# Tuning a minibinder against a streptococcal DUF6287 domain

The surface this binder covers combines nonpolar and aromatic side chains on the target's strands, several nearby acidic residues, and a loop rich in small and hydrophobic residues. The target is a DUF6287 domain-containing protein from Streptococcus.

Target sequence: MNIEEILAGDFSSIAGTWENDYEERLVFDDKGLVSETYQVTLTTALAEGGFLSTQFEPIRALVGGALIRFIPSGIDASNPDTQDRSKHFKDRIWLSQSNGDLAFAREFYYKID

Starting minibinder, 91 residues: MFLFLRRLSREQRKKVLRLVEEVIEGKLDEEEIRRRADDIAKDSASSEDYRNGVLGFFFDREGRFPVLEGEDKEDNLEFLRELRDYIKENL

Modelled complex:
Amino acid sequence: MNIEEILAGDFSSIAGTWENDYEERLVFDDKGLVSETYQVTLTTALAEGGFLSTQFEPIRALVGGALIRFIPSGIDASNPDTQDRSKHFKDRIWLSQSNGDLAFAREFYYKID
Amino acid sequence: MFLFLRRLSREQRKKVLRLVEEVIEGKLDEEEIRRRADDIAKDSASSEDYRNGVLGFFFDREGRFPVLEGEDKEDNLEFLRELRDYIKENL
Repeated sequence: MNIEEILAGDFSSIAGTWENDYEERLVFDDKGLVSETYQVTLTTALAEGGFLSTQFEPIRALVGGALIRFIPSGIDASNPDTQDRSKHFKDRIWLSQSNGDLAFAREFYYKID
Repeated sequence: MFLFLRRLSREQRKKVLRLVEEVIEGKLDEEEIRRRADDIAKDSASSEDYRNGVLGFFFDREGRFPVLEGEDKEDNLEFLRELRDYIKENL
């Protein structure tokens, strides 16, 4: 996972299929999220603390957006209010409308291919 | 993909369903939607996060209420109809 490449619009380092414990999946190619309904936008992207935070949002609607975080292996994404309970030795993706989801290890996506 | 819904209890999901239906029908103003979001979230351990999660279905990132007016009205209504149908299937 290469945060600087992703911030520049190159998703090659995360290309593939990612899955959480609920068997929900995110698919990326070199250009971004592979979806007809949702997109990852970089206009509000922030690289801080060693991970990238940005928007996961419907392509056409103004409502229903979420926060997405791309967290490299070895990085702790905890903040003062919420602990990162994921597998820190793996690259992982976090996707939620709530910071409380960092307390729930089952919400993190891991590459399965 | 309706990520926040699995955080909600079955009773909370029923309340969100009712709220979505009433918003689609144009029955509620912004203040009433905010009050309903507070009520839905009050029994949660992270009530502020849950409230903001519910509000994210109806308000844009700047806190505006675009659902029944403006150029994006039909796209926002389509999102809400998909949300309604998803909740009904996953109660």

Every structure here is predicted, and every binding outcome is inferred from those predictions, with nothing measured. Each variant is made from and compared with the parent sequence, meaning the best design so far.

## 1. R6I

Q: Binder loop residue R6 rests against target Y22 and forms salt bridges with target E24 and E107. Is R6I predicted to make the binder stick better?

A: No, predicted binding is far worse, and the change is dropped. The variant has no reliable bound position. A nonpolar side chain probably suits this acidic patch poorly.

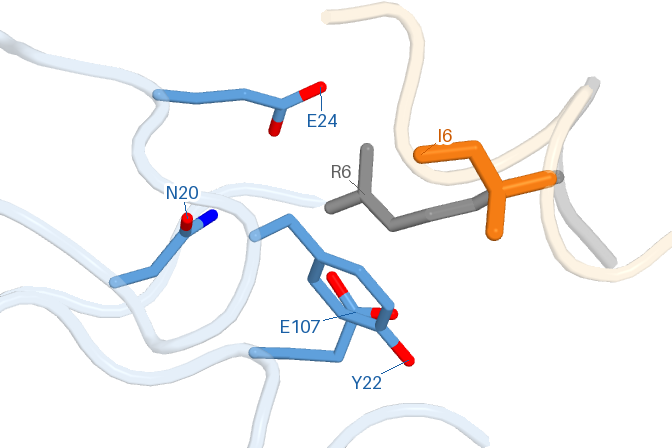
R6I laid onto the parent's pose near target N20, Y22, E24 and E107, with the old side chain gray, the new one orange and target residues blue. In every panel, a dashed line is a polar contact in that particular model; the text follows the consensus of the predictions, so the two can differ.

## 2. D72E+N76F

Q: Binder loop residue D72 touches target L62, while N76, in the binder's fourth helix, hydrogen-bonds to the L62 backbone and touches target V63. What does D72E+N76F do to predicted affinity?

A: It leaves it about the same, so the parent sequence stays. E72 has no steady partner, and F76 keeps V63 but loses the hydrogen bond. Binder D60 and P66 let go of L62, while binder D49 gains a hydrogen bond to the backbone of target G100. Gains may offset losses, but the changes cannot be judged separately.

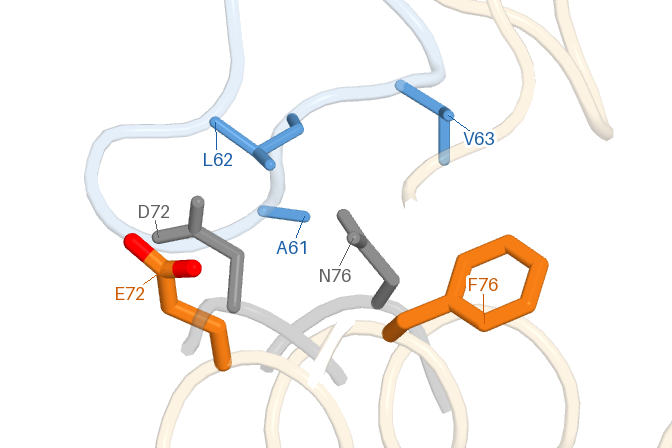
D72E+N76F beside target A61, L62 and V63.

## 3. G53H

Q: G53, in the binder's third helix, only grazes target Q97. How would you sum up the binding consequence of G53H?

A: Predicted binding is essentially unaltered, and the change is not kept. H53 settles against Q97, and binder L3 and F4 reach target F56 and S96, respectively. However, binder M1 loses its packing with target Y38, as does binder D75 with target R60, so this may be an even trade.

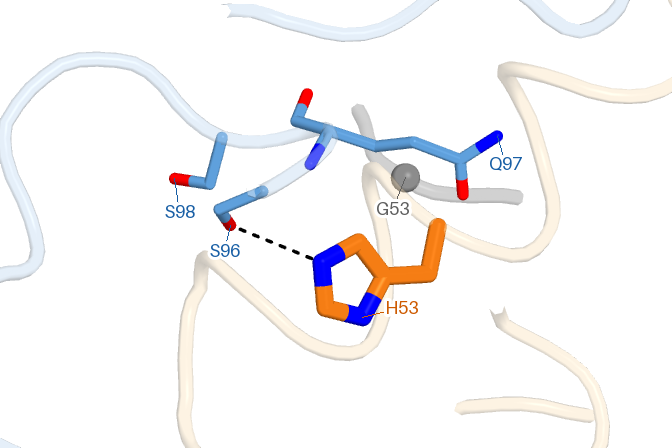
G53H with target S96, Q97 and S98.

## 4. F58I

Q: F58, also in the binder's third helix, makes only faint contact with target V63. Should we expect F58I to tighten binding?

A: No, modelled binding weakens, and F58 stays. The complex is too uncertain to read contacts from. Since the ring contributes little direct contact, it may instead support the binder's own fold.

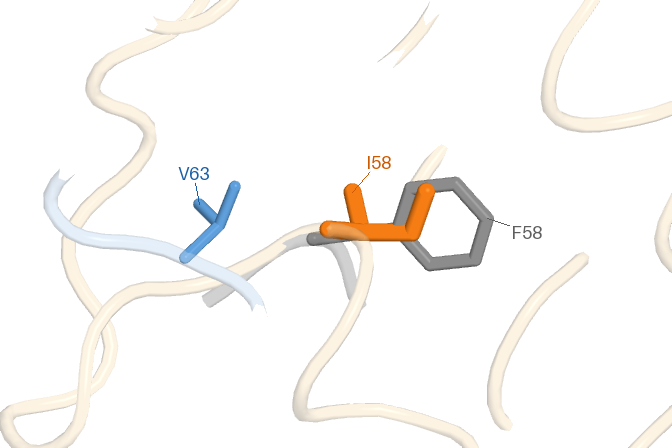
F58I next to target V63.

## 5. N76L

Q: Binder N76 hydrogen-bonds to the backbone of target L62 and leans on target V63. What happens to affinity with N76L?

A: It is predicted to fall, so the change is set aside. No dependable pose emerges. Leucine is close to asparagine in size, but its side chain cannot hydrogen-bond. That may be the cost, although D72E+N76F tolerates losing the same bond, perhaps through compensating contacts.

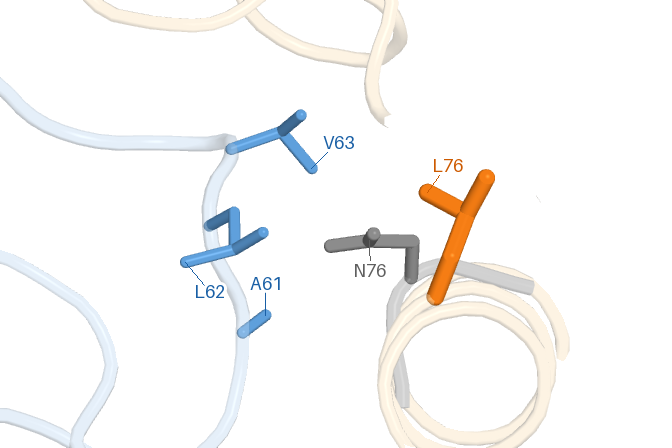
N76L near target A61, L62 and V63.

## 6. L3K+R6I

Q: In the binder's opening loop, L3 lies against target L95, and R6 engages target Y22, E24 and E107. What is the overall effect of L3K+R6I?

A: Computed binding is reduced, and neither change is kept. The binder cannot be placed with confidence. R6I is already unfavorable alone, so this pair says little about lysine at position 3.

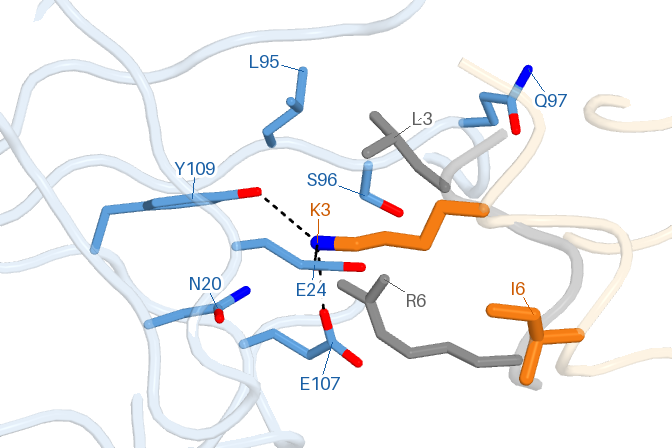
L3K+R6I among target residues including E24, L95, Q97 and E107.

## 7. G53E

Q: Binder G53 has no side chain and scarcely meets target Q97. Does G53E give a firmer predicted hold?

A: No, it stays roughly where it was, and the parent sequence stands. E53 contacts target Q97 and S98, and binder N76 adds a hydrogen bond to the backbone of target V63. Meanwhile, binder R6 and R7 lose their respective salt bridges to target E107 and D101, possibly cancelling any benefit.

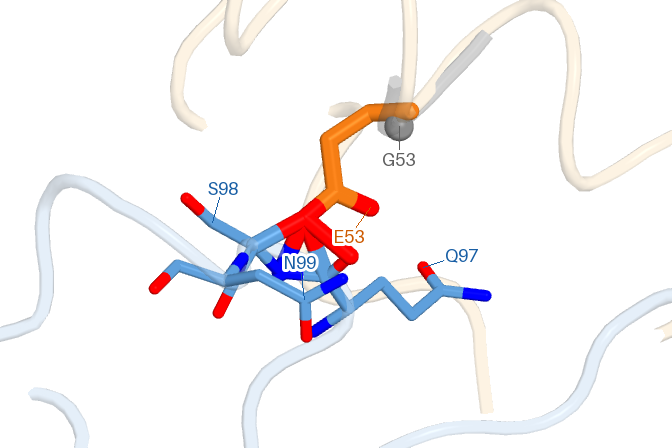
G53E alongside target Q97, S98 and N99.

## 8. D60K

Q: Binder loop residue D60 sits against target L62. How does D60K affect affinity?

A: It lowers predicted affinity, so D60 remains. There is no trustworthy bound arrangement, and a contact with uncharged leucine does not explain a charge preference. Aspartate may help shape the binder's loop.

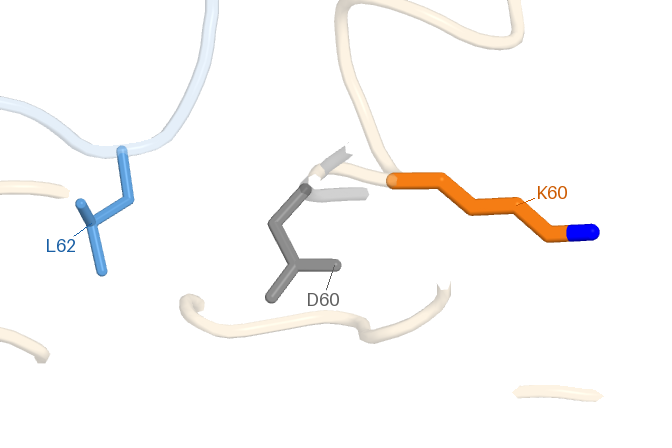
D60K beside target L62.

## 9. R6Q+D49P

Q: Binder R6 touches target Y22 and pairs with E24 and E107, while D49, in the binder's third helix, skims target S98, N99 and G100. What does R6Q+D49P mean for binding?

A: Little difference is predicted, and the pair is not adopted. Q6 only brushes E24, and P49 has no lasting target contact. The pose shifts, with binder L3 taking over from M1 against target Y38 and F56, including the backbone hydrogen bond to Y38. This rearrangement may compensate for the lost salt bridges, and polar glutamine may be easier to accommodate than isoleucine.

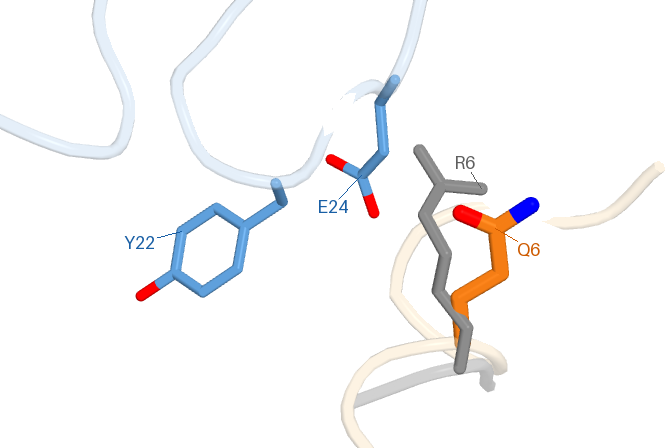
R6Q near target Y22 and E24, with the old binder laid onto the new pose.

## 10. F57M

Q: F57, in the binder's third helix, lightly touches target V63 and Q97. Does F57M help the binder stick in the prediction?

A: No, expected binding is much the same, and F57 is retained. M57 meets target G64, and binder L3 picks up target S96. Flexible, nonpolar methionine seems an adequate substitute for the ring.

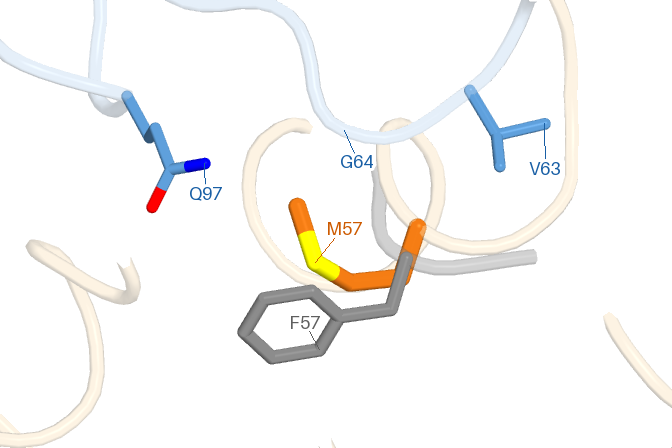
F57M with target V63, G64 and Q97.

## 11. N76R

Q: Binder N76 offers its short amide to the backbone of target L62, beside V63. Which way does N76R move affinity, if at all?

A: Predicted affinity drops sharply, and the change is discarded. No convincing pose is found. Arginine can donate hydrogen bonds, but its length and charge probably fit badly against this hydrophobic loop.

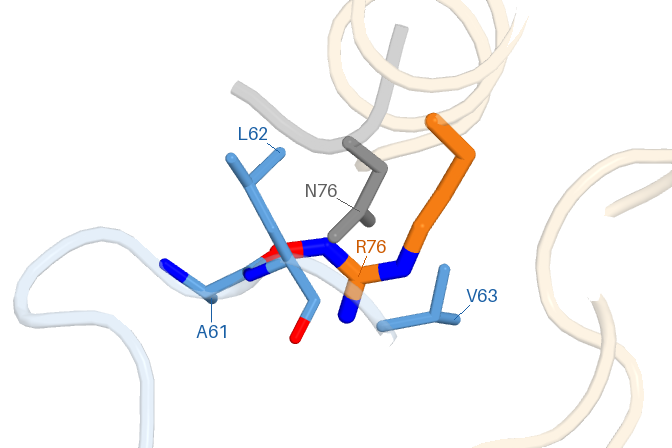
N76R facing target A61, L62 and V63.

## 12. F79N

Q: F79, in the binder's fourth helix, nestles against target P58, V63 and G64. In brief, what follows from F79N?

A: Weaker binding is predicted, so F79 stays. The variant's placement is uncertain. A small polar amide likely cannot replace the broad nonpolar face that the ring presents to this patch.

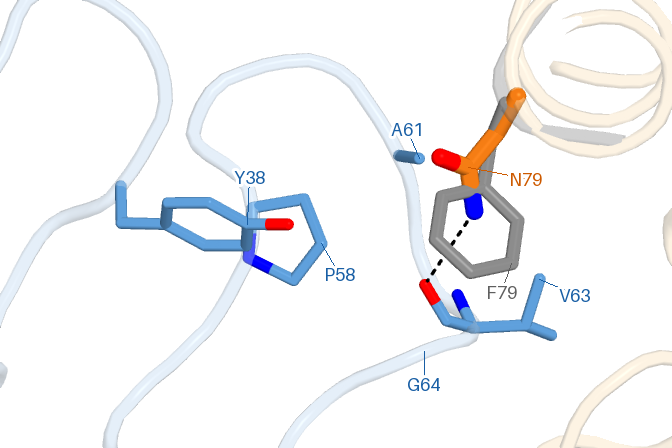
F79N with target Y38, P58, A61, V63 and G64.

## 13. G53I

Q: Binder G53 lies just within reach of target Q97. Would G53I make the binder hold on more tightly?

A: Yes, predicted binding improves, and this variant becomes the parent sequence. I53 itself still only grazes Q97, but binder F4 gains packing with target A66, L95 and S96. The salt bridges from binder R6 to target E107 and binder R7 to target D101 are lost. Isoleucine may help seat F4 through nonpolar bulk that histidine and glutamate supply less well.

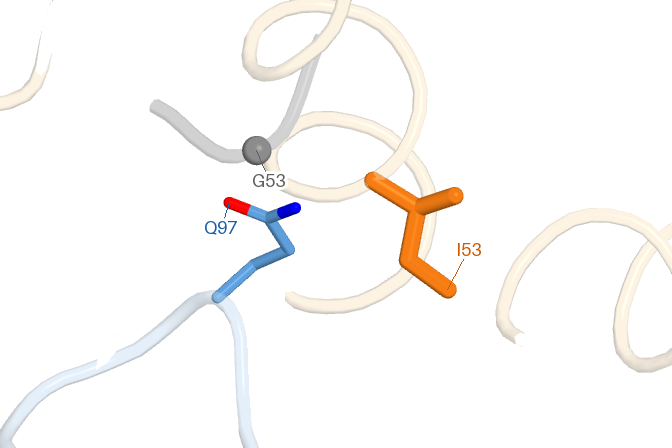
G53I next to target Q97.

## 14. F58E

Q: Binder F58 still has only marginal contact with target V63. What does F58E do to affinity?

A: It greatly reduces computed affinity and is not kept. The prediction gives no reliable pose. Together with F58I, this suggests that the ring supports the binder's own packing, where a charge would be especially disruptive.

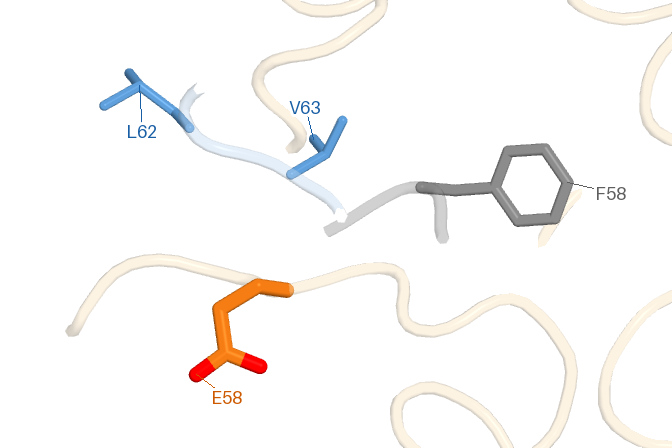
F58E laid onto the parent's pose near target L62 and V63.

## 15. L3I

Q: In the current parent sequence, binder L3 only brushes target E24 and L95. How would you summarise the effect of L3I?

A: Predicted binding is greatly enhanced, and L3I joins G53I in the parent sequence. I3 fits against target Y38, F56 and L95, and its backbone hydrogen-bonds to Y38. Binder F2 also reaches target T37, and binder R7 hydrogen-bonds to target Y109. Isoleucine branches closer to the backbone than leucine and favors an extended chain, which may help align this segment with the target's strands.

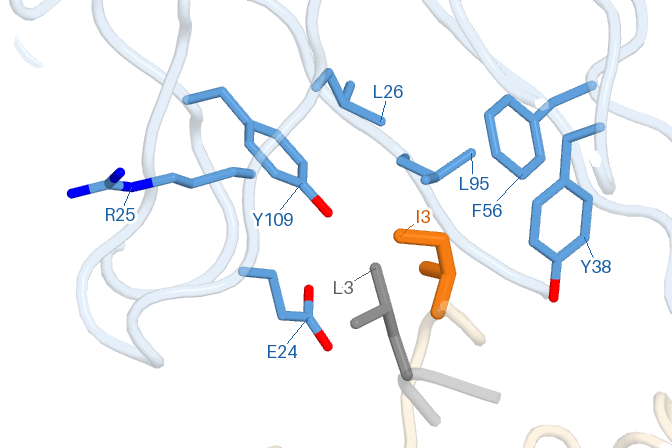
L3I among target residues including E24, Y38, F56, L95 and Y109.

## 16. S46D+F59V

Q: In the binder's loops, S46 contacts target F104, and F59 skims target L62, V63 and G64. Is S46D+F59V expected to strengthen binding?

A: Yes, modelled binding improves, and both changes are carried forward. D46 and V59 keep much the same contacts as before. Binder R6 gains target E23 and binder V67 gains target V63, while binder R7, D49 and D75 lose their respective links to target Y109, S98 and R60. These contacts do not clearly explain the gain, and neither change can be credited alone.

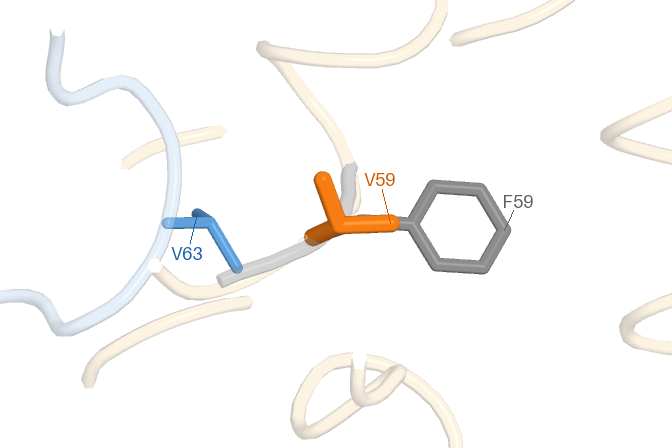
F59V beside target V63.

## 17. R6M+F79Y

Q: Binder R6 now hydrogen-bonds to the backbone of target Y22, lies along E23 and E24, and forms a salt bridge with E23. Binder F79 covers target P58, A61, V63 and G64. How does affinity respond to R6M+F79Y?

A: It is predicted to decline, so the parent sequence stands. Y79 keeps the same partners, but M6 retains only a glancing contact with Y22. Binder I3 and N76 gain contacts with target E24 and A61, respectively. Losing arginine's polar interactions is the likelier cause, though a cost from tyrosine's hydroxyl cannot be excluded.

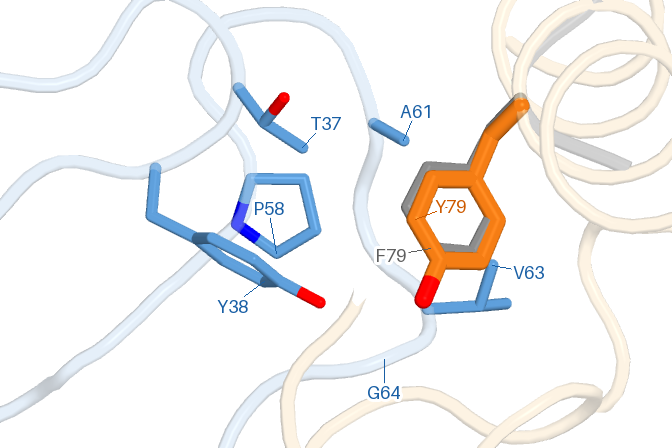
F79Y with target T37, Y38, P58, A61, V63 and G64.

## What this target wants from a binder

The best design is variant 16, which carries L3I+S46D+G53I+F59V. It has a confidently modelled interface and is predicted to bind far better than the start.

Final sequence: MFIFLRRLSREQRKKVLRLVEEVIEGKLDEEEIRRRADDIAKDSADSEDYRNIVLGFFVDREGRFPVLEGEDKEDNLEFLRELRDYIKENL

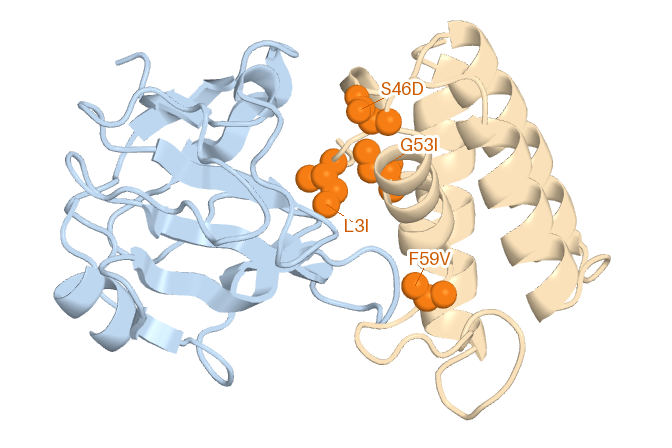
The whole final complex, with the target pale blue, the binder pale orange and side chains that differ from the start as orange spheres.

Along the target's strands, the predictions favor a closely fitted hydrophobic segment: isoleucine at binder position 3 against target Y38, F56 and L95, and F4 against target A66 and L95 to Q97. Both also hydrogen-bond through their backbones. Next to them, binder R6 and R7 supply positive charge for target E23, E24 and E107. Every variant with a nonpolar residue at position 6 fares worse, whereas glutamine is tolerated alongside D49P in a shifted pose.

Around the target's L62 to G64 loop, the predictions favor backbone hydrogen bonds, made by binder G56 and N76, surrounded by nonpolar packing from binder P66, V67 and the aromatic F79. Leucine or arginine at binder position 76, asparagine at 79 and lysine at 60 are best avoided.

Binder positions with little direct contact matter too. The predictions favor isoleucine at 53, D46 and V59 as a pair, and phenylalanine over isoleucine or glutamate at 58, perhaps because these residues hold the binding surface in shape.